Mutating a minibinder against shikimate kinase

The target is shikimate kinase from Coriobacteriia.

Target sequence: MQKHDNITLIGMPGAGKSTLGVVLAKKLGYRFVDTDLLIQEGEGMLLSEILEARGTEGFIACENELLANLSCARHVIATGGSAVYGTDAVANLKSLGTVVFLDLSLDEISRRLSPDLLDRGVVIHQGSTLADLYAERHPLYVQAADLTVKLDGLSTLESVEKLTAELALYLQA

Starting binder sequence: QPDEDLPSEEFDEAVIKTVQAAKRGDDEKIEKLLEKFSLSQMKLLLRLTGIPKIREILKRRIAQA

Predicted complex (target, then binder):
Amino acid sequence: MQKHDNITLIGMPGAGKSTLGVVLAKKLGYRFVDTDLLIQEGEGMLLSEILEARGTEGFIACENELLANLSCARHVIATGGSAVYGTDAVANLKSLGTVVFLDLSLDEISRRLSPDLLDRGVVIHQGSTLADLYAERHPLYVQAADLTVKLDGLSTLESVEKLTAELALYLQA
Amino acid sequence: QPDEDLPSEEFDEAVIKTVQAAKRGDDEKIEKLLEKFSLSQMKLLLRLTGIPKIREILKRRIAQA
């Protein structure tokens, strides 16, 4: 069976998944969705409320269930940073299309993170460092991805251009 | 609703801010951001977005225009 035509963006908080996702969807004539907002809709709660009520493990379980059952076509799908913990989620996302890892070094992520980004429910656990989170997740992103695109040092515009070009080459192959 | 379209970069920035406001449940901010769009741009966003809350607000605003 041919894969469906969706494009899923995975990566660390601060990688620009929503930003690049909106611009990419516009360029492709695709729809854009953010899975955090789909989770909020499905649960009737804000992400911060889900995290408070169920903790990190409960959130990851609810995220996995939603993403494992997602069905769509011609979408750019921006995921939360924890989506790769869900084995069923990753399997379904790969069946829906191309999973793209927006790869940034730890240094670049550190430069991009801001208090506003942290306020949106991006988790850096108390007692853990960003380096700890990076070390834990980076191998999972590499393993989940069909395509890895390195974005260190690039502006938003440069990132969109590189992402588009690499996707075009990948899909032609 | 303005008659003129926002420049492409300003439109993209406003859409991104709208998504972030939706994550915070800030419907008032969503409304203020959408006020910047022409009718044409609201229709474009309605085609572009798969986010139910934003689609609902857009449908209402387009119907009122």

Nothing here was tested at the bench: all structures and all effects on binding are a model's predictions.

Design 1. V15A shortens a side chain in the binder's first helix, where Val15 packs against the target's Val22. Predicted affinity rises. Ala15 only grazes Val22, but the binder's Val19, a turn further along, now packs on the target's Phe32. The smaller residue may let the helix settle more comfortably against this hydrophobic surface. This design becomes the parent, the best sequence so far and the base for further mutations.

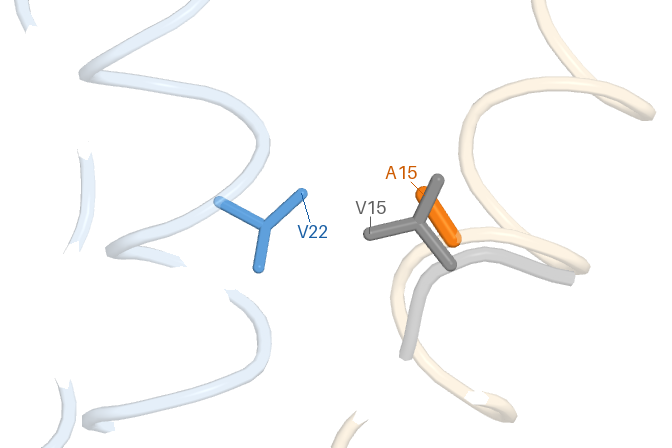
V15A beside the target's Val22, with the old side chain in gray, the new one in orange and target residues in blue. Each close-up shows one of several predicted models, with close polar atoms joined by dashes; the text goes by what most predictions agree on, which may be fewer bonds.

Design 2. K23R changes a first-helix lysine that hydrogen-bonds to the target's Ser18, forms a salt bridge with Asp34 and packs on Leu37. Computed binding holds level. Arg23 pairs with Asp34 and Asp36 and still lies against Leu37, but the Ser18 bond is gone, and the binder's Ala22 stops packing on Leu37. Either long, positive side chain seems to suit this acidic patch. The parent keeps its lysine.

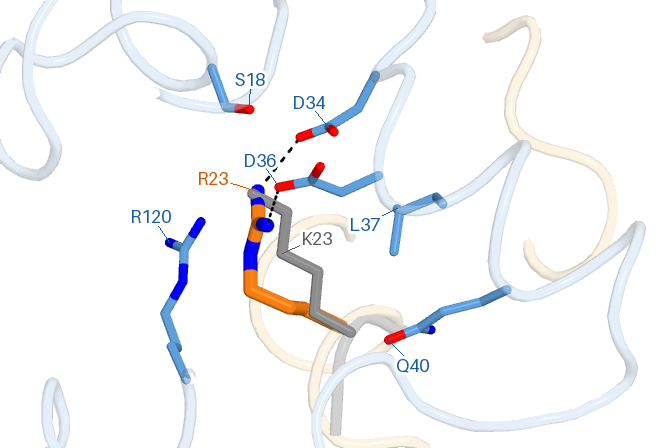
K23R with the target's Ser18, Asp34, Asp36, Leu37, Gln40 and Arg120.

Design 3. I51T puts a smaller, polar residue in the loop between the binder's third and fourth helices, where Ile51 packs on the target's Phe32 and Leu37. Predicted affinity is about the same. Thr51 retains only the Leu37 contact, while the binder's Val19 and Lys23 gain packing on the target's Asp34 and Asp36, respectively. These gains may offset the loss of Phe32. The mutation is not kept.

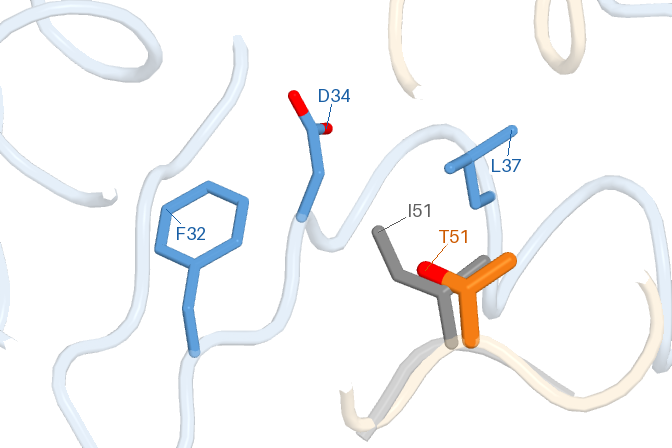
I51T near the target's Phe32, Asp34 and Leu37.

Design 4. E56R reverses a charge in the binder's fourth helix, at a glutamate that has no lasting contact with the target. Computed binding goes up. Arg56 forms a salt bridge with the target's Glu41. The likely reason is that a negative charge near an acidic residue has given way to a positive one with the reach to pair with it. The new parent is V15A/E56R.

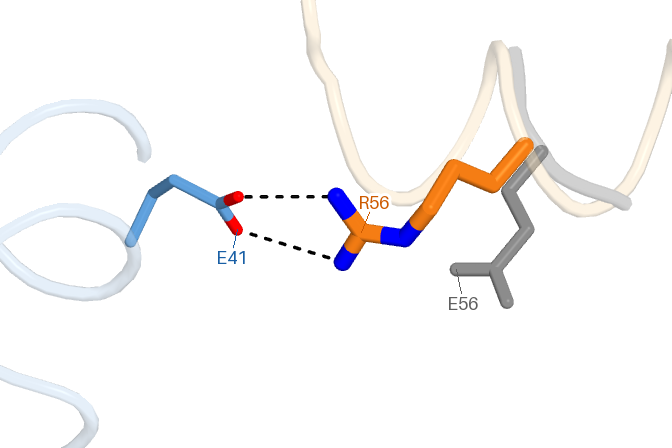
E56R and the target's Glu41.

Design 5. G50D adds an acidic side chain to the binder's loop at Gly50, whose backbone hydrogen-bonds to that of the target's Phe32. The model finds this design about as likely to bind as the parent. Asp50 preserves the backbone bond, packs on the target's Arg31 and His75, and makes a salt bridge with the former and a hydrogen bond with the latter. The cost of stripping water from charged groups, or of losing glycine's flexibility, may cancel the benefit. The parent stands.

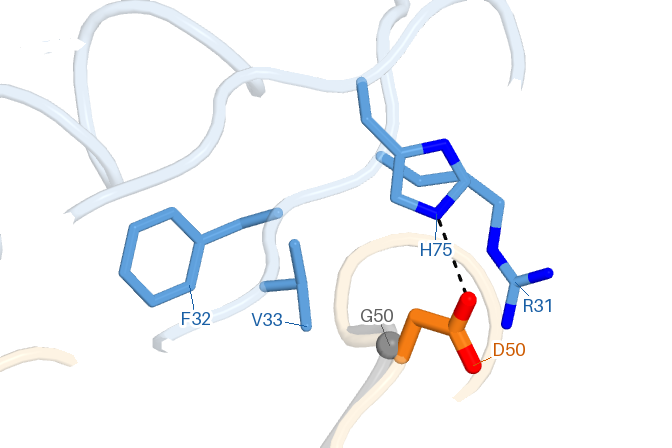
G50D with the target's Arg31, Phe32, Val33 and His75.

Design 6. L48I moves a side-chain branch closer to the backbone in the binder's third helix. Leu48 packs on the target's Ala25 and Lys26 and shares a backbone hydrogen bond with Phe32. Predicted affinity hardly moves. Ile48 loses Ala25 but holds the other contacts, which suggests some latitude in the shape of this hydrophobic residue. Leucine stays.

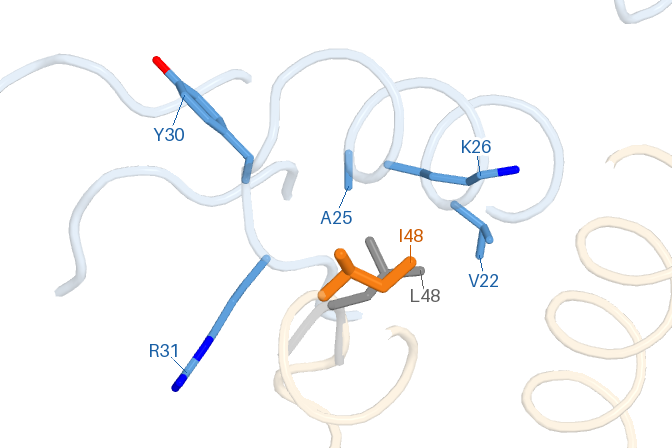
L48I among the target's Val22, Ala25, Lys26, Tyr30 and Arg31.

Design 7. R24N removes a positive charge at the end of the binder's first helix, where Arg24 only brushes the target's Leu46. Computed binding is essentially unchanged. Asn24 lightly touches Leu46 and Arg120 of the target, and the binder's Leu48 slips off Ala25. Neither residue at position 24 engages firmly, probably explaining the indifference. The mutation is set aside.

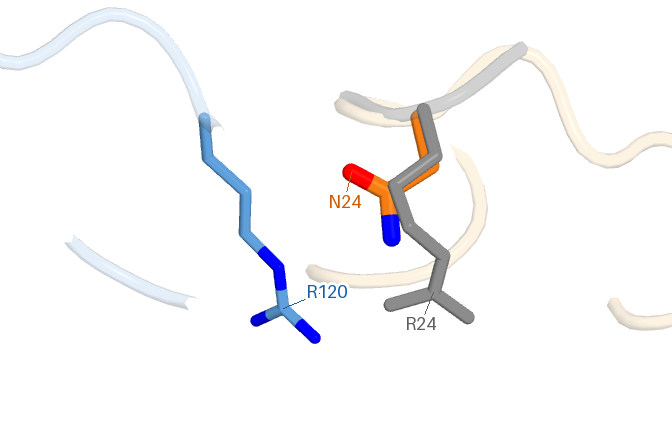
R24N near the target's Arg120.

Design 8. S8D introduces a negative charge early in the binder's first helix, where Ser8 hydrogen-bonds to the target's Lys26. Predicted affinity stays where it was. Asp8 turns the hydrogen bond into a salt bridge. Lys26 already pairs with the binder's Asp12, so a further acidic partner may have little to add. The parent retains Ser8.

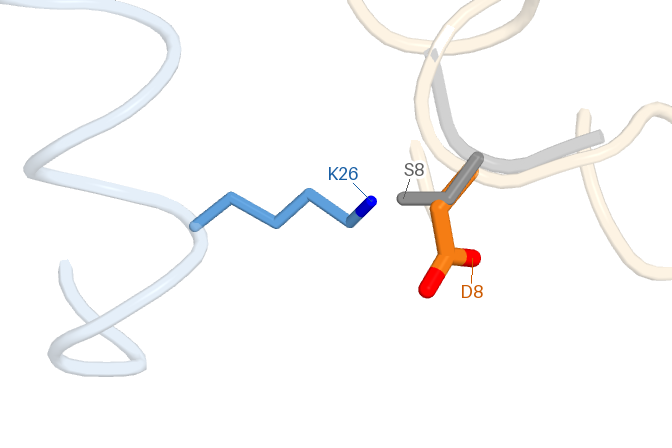
S8D and the target's Lys26.

Design 9. G25N alters the loop after the binder's first helix, where Gly25 makes glancing contact with the target's Leu46. By the model, binding is neither more nor less likely. Asn25 touches Leu46 just as faintly, and the binder's Lys23 loses a salt bridge with the target's Asp36. The position appears too peripheral for this swap to matter, and the parent is unchanged.

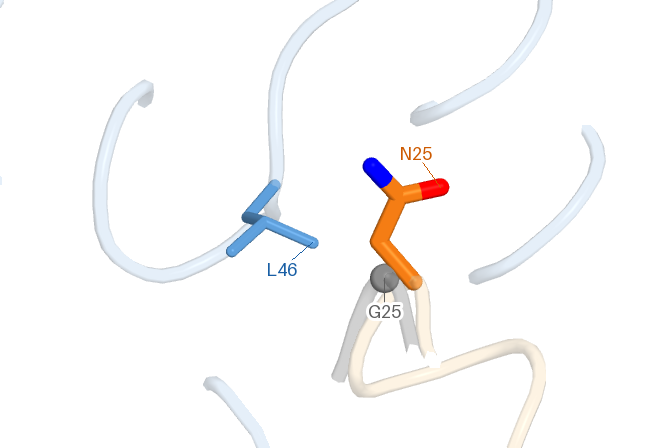
G25N beside the target's Leu46.

Design 10. R55Q neutralizes an arginine in the binder's fourth helix that lies close to another positive charge, the target's Arg31. Computed binding shows no real change. Gln55 just skims Arg31, and the binder's Thr49 gains a backbone hydrogen bond with that residue. The apparent repulsion may have cost little, perhaps because water screens it. Arg55 remains.

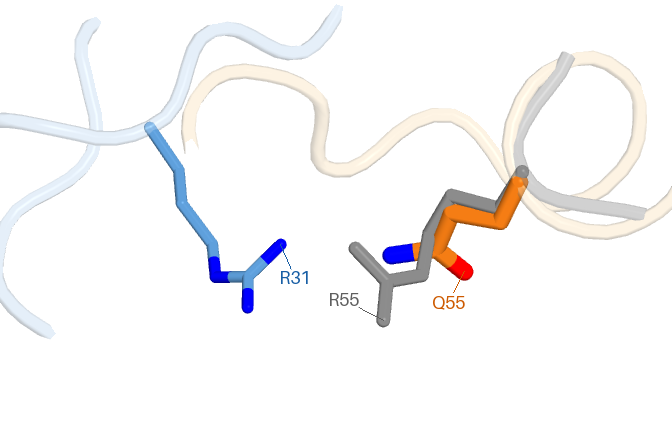
R55Q next to the target's Arg31.

Design 11. R55S replaces the same binder arginine, near the target's Arg31, with a much shorter polar residue. Predicted affinity matches the parent's. Ser55 has no persistent target contact, Thr49 again bonds to Arg31, and the binder's Lys23 picks up a hydrogen bond to the target's Ser18. As with glutamine, removing the like charge seems to bring no net benefit, and the mutation is dropped.

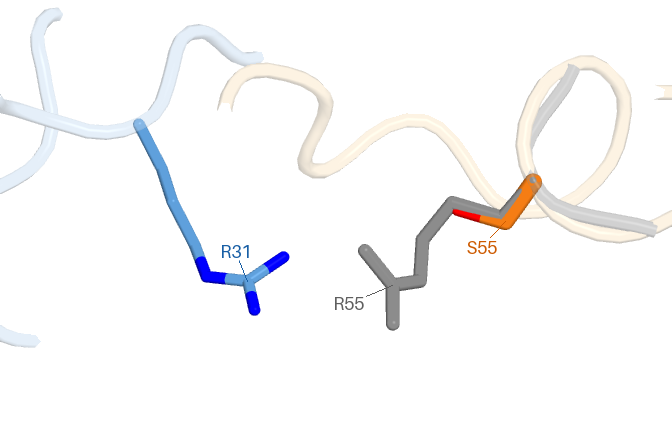
R55S and the target's Arg31.

Design 12. R47D reverses a charge in the binder's third helix, where Arg47 makes a backbone hydrogen bond with the target's Arg31. Computed binding remains level. Asp47 keeps that bond but forms no salt bridge. A contact made through the backbone can survive a very different side chain, which is probably what happens here. The parent keeps Arg47.

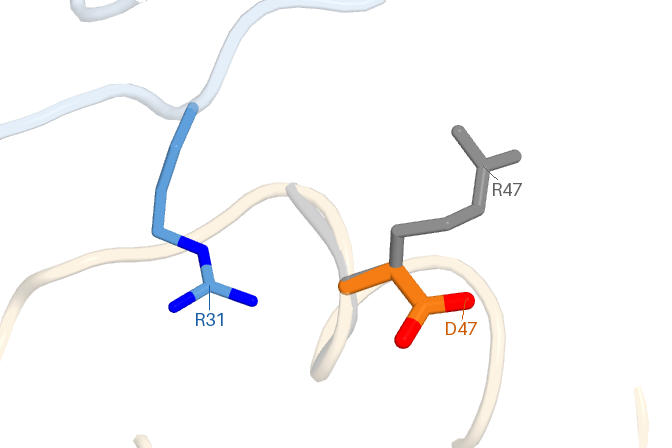
R47D with the target's Arg31.

Design 13. A22S/R55Y changes the binder's first and fourth helices together. Ala22 packs on the target's Leu37 and makes a backbone hydrogen bond with Gln40, while Arg55 sits near the target's Arg31. Predicted affinity falls. Ser22 keeps Leu37 but loses Gln40, and Tyr55 finds no stable partner. Despite some new packing by the binder's Lys23 and Leu48, its loop loosens: Gly50 and Ile51 lose their contacts with the target's Phe32, and Pro52 leaves Leu38. This may explain the decline, though neither mutation can be singled out. Both are discarded.

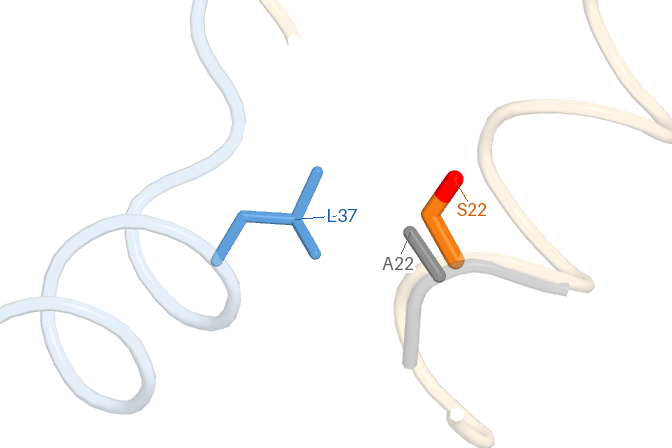
A22S against the target's Leu37.

Design 14. G50F/K53D places an aromatic ring in the binder's loop and reverses a charge in its fourth helix. Gly50 has the backbone bond to the target's Phe32, and Lys53 lightly touches Glu41. Computed binding goes down sharply. Phe50 keeps the backbone bond but adds no packing, and Asp53 makes no steady contact. The binder's Ile16 and Pro52 also come away from the target's Val22 and Leu38, respectively. The ring may be hard to accommodate, or the aspartate may be repelled by Glu41, but the pair cannot separate these explanations. The parent is still V15A/E56R.

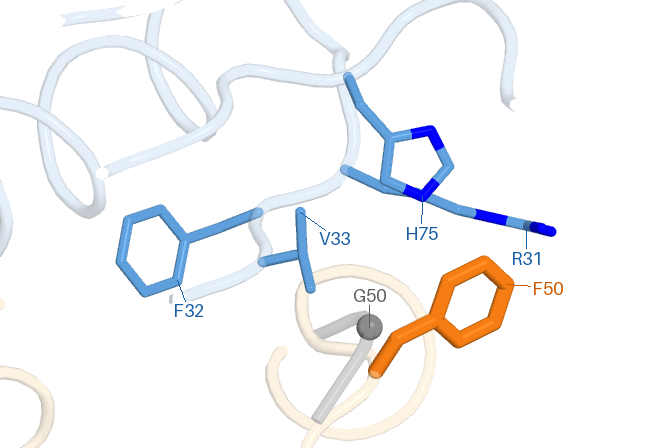
G50F with the target's Arg31, Phe32, Val33 and His75.

Design 15. T49I/G50D changes adjacent residues in the binder's loop. Thr49 only grazes the target's Arg31 and Phe32, and Gly50 bonds to the Phe32 backbone. Predicted affinity is higher. Ile49 packs on Phe32, while Asp50 keeps the backbone bond and engages Arg31 and His75 as in design 5. The binder's Lys23 trades its salt bridge with the target's Asp36 for a hydrogen bond to Ser18. Because G50D alone made no difference on this same parent, the gain probably comes from Ile49's hydrophobic packing, either by itself or in concert with Asp50. Both mutations join the parent.

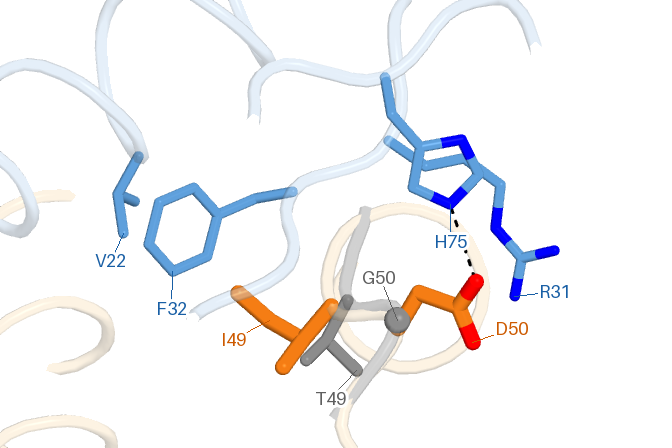
T49I/G50D with the target's Val22, Arg31, Phe32 and His75.

Design 16. F11L/I51F removes an aromatic ring from the binder's first helix and adds one to its loop. Phe11 packs on the target's Lys26, and Ile51 on Phe32 and Leu37. The design is less likely to bind, by the model. Leu11 scarcely reaches Lys26, and Phe51 packs only on Leu37. The binder's Ile49 and Pro52 lose their packing on the target's Phe32 and Leu38, and its Ala22 loses the Gln40 bond, although its Lys23 gains contacts with Asp36 and Gln40. Thinner packing is a plausible cause, but either mutation could be responsible. Neither is kept.

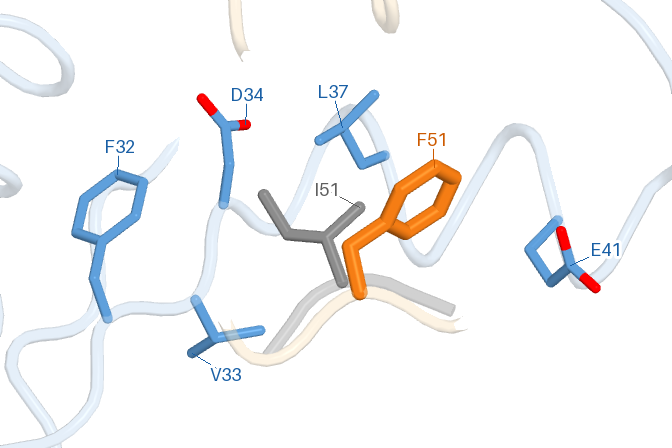
I51F among the target's Phe32, Val33, Asp34, Leu37 and Glu41.

The best design overall is design 15, V15A/T49I/G50D/E56R. Its predicted affinity is much higher than the starting binder's, and the model is confident in its interface.

Final binder sequence: QPDEDLPSEEFDEAAIKTVQAAKRGDDEKIEKLLEKFSLSQMKLLLRLIDIPKIRRILKRRIAQA

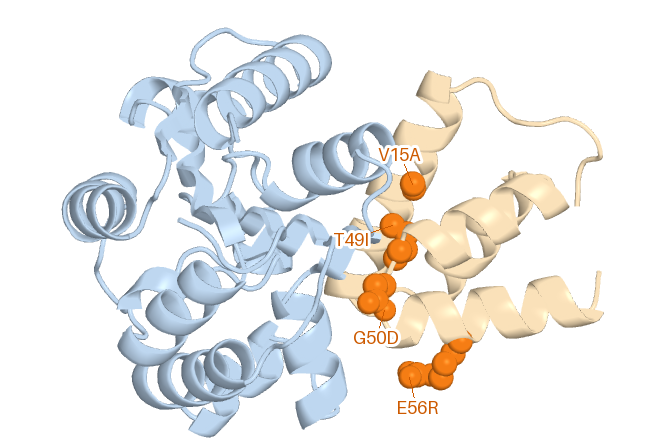
The final complex, with the target in pale blue, the binder in pale orange and the side chains that differ from the start as orange spheres.

For this target, the predictions favor hydrophobic cover over Phe32 and Leu37. The binder's Val19, Ile49 and Ile51 pack on the first, and its Ala22, Lys23 and Ile51 on the second, with backbone bonds from positions 48 and 50 holding the loop against Phe32. Further along the interface, the binder's Phe11 and Leu48 rest on the target's Lys26, and Ile16 on Thr19 and Val22. Position 15 does better with alanine than with valine.

Among charged residues, the predictions favor arginine at binder position 56, facing the target's Glu41, and accept lysine or arginine at 23, facing Asp34. The binder's Asp12 pairs with the target's Lys26, and Asp50 complements Arg31 and His75, though it brings no computed gain alone. The single substitutions tried at binder positions 8, 24, 25, 47 and 55 make little difference, so an added salt bridge or a relieved repulsion is no guarantee of improvement.

The predictions argue against combinations that loosen the loop and the start of the fourth helix. Every design with lower computed binding puts an aromatic residue at binder position 50, 51 or 55 and loses the packing of Pro52 on the target's Leu38. Each also carries another mutation, so bulky rings here are a reason for caution rather than a proven cause.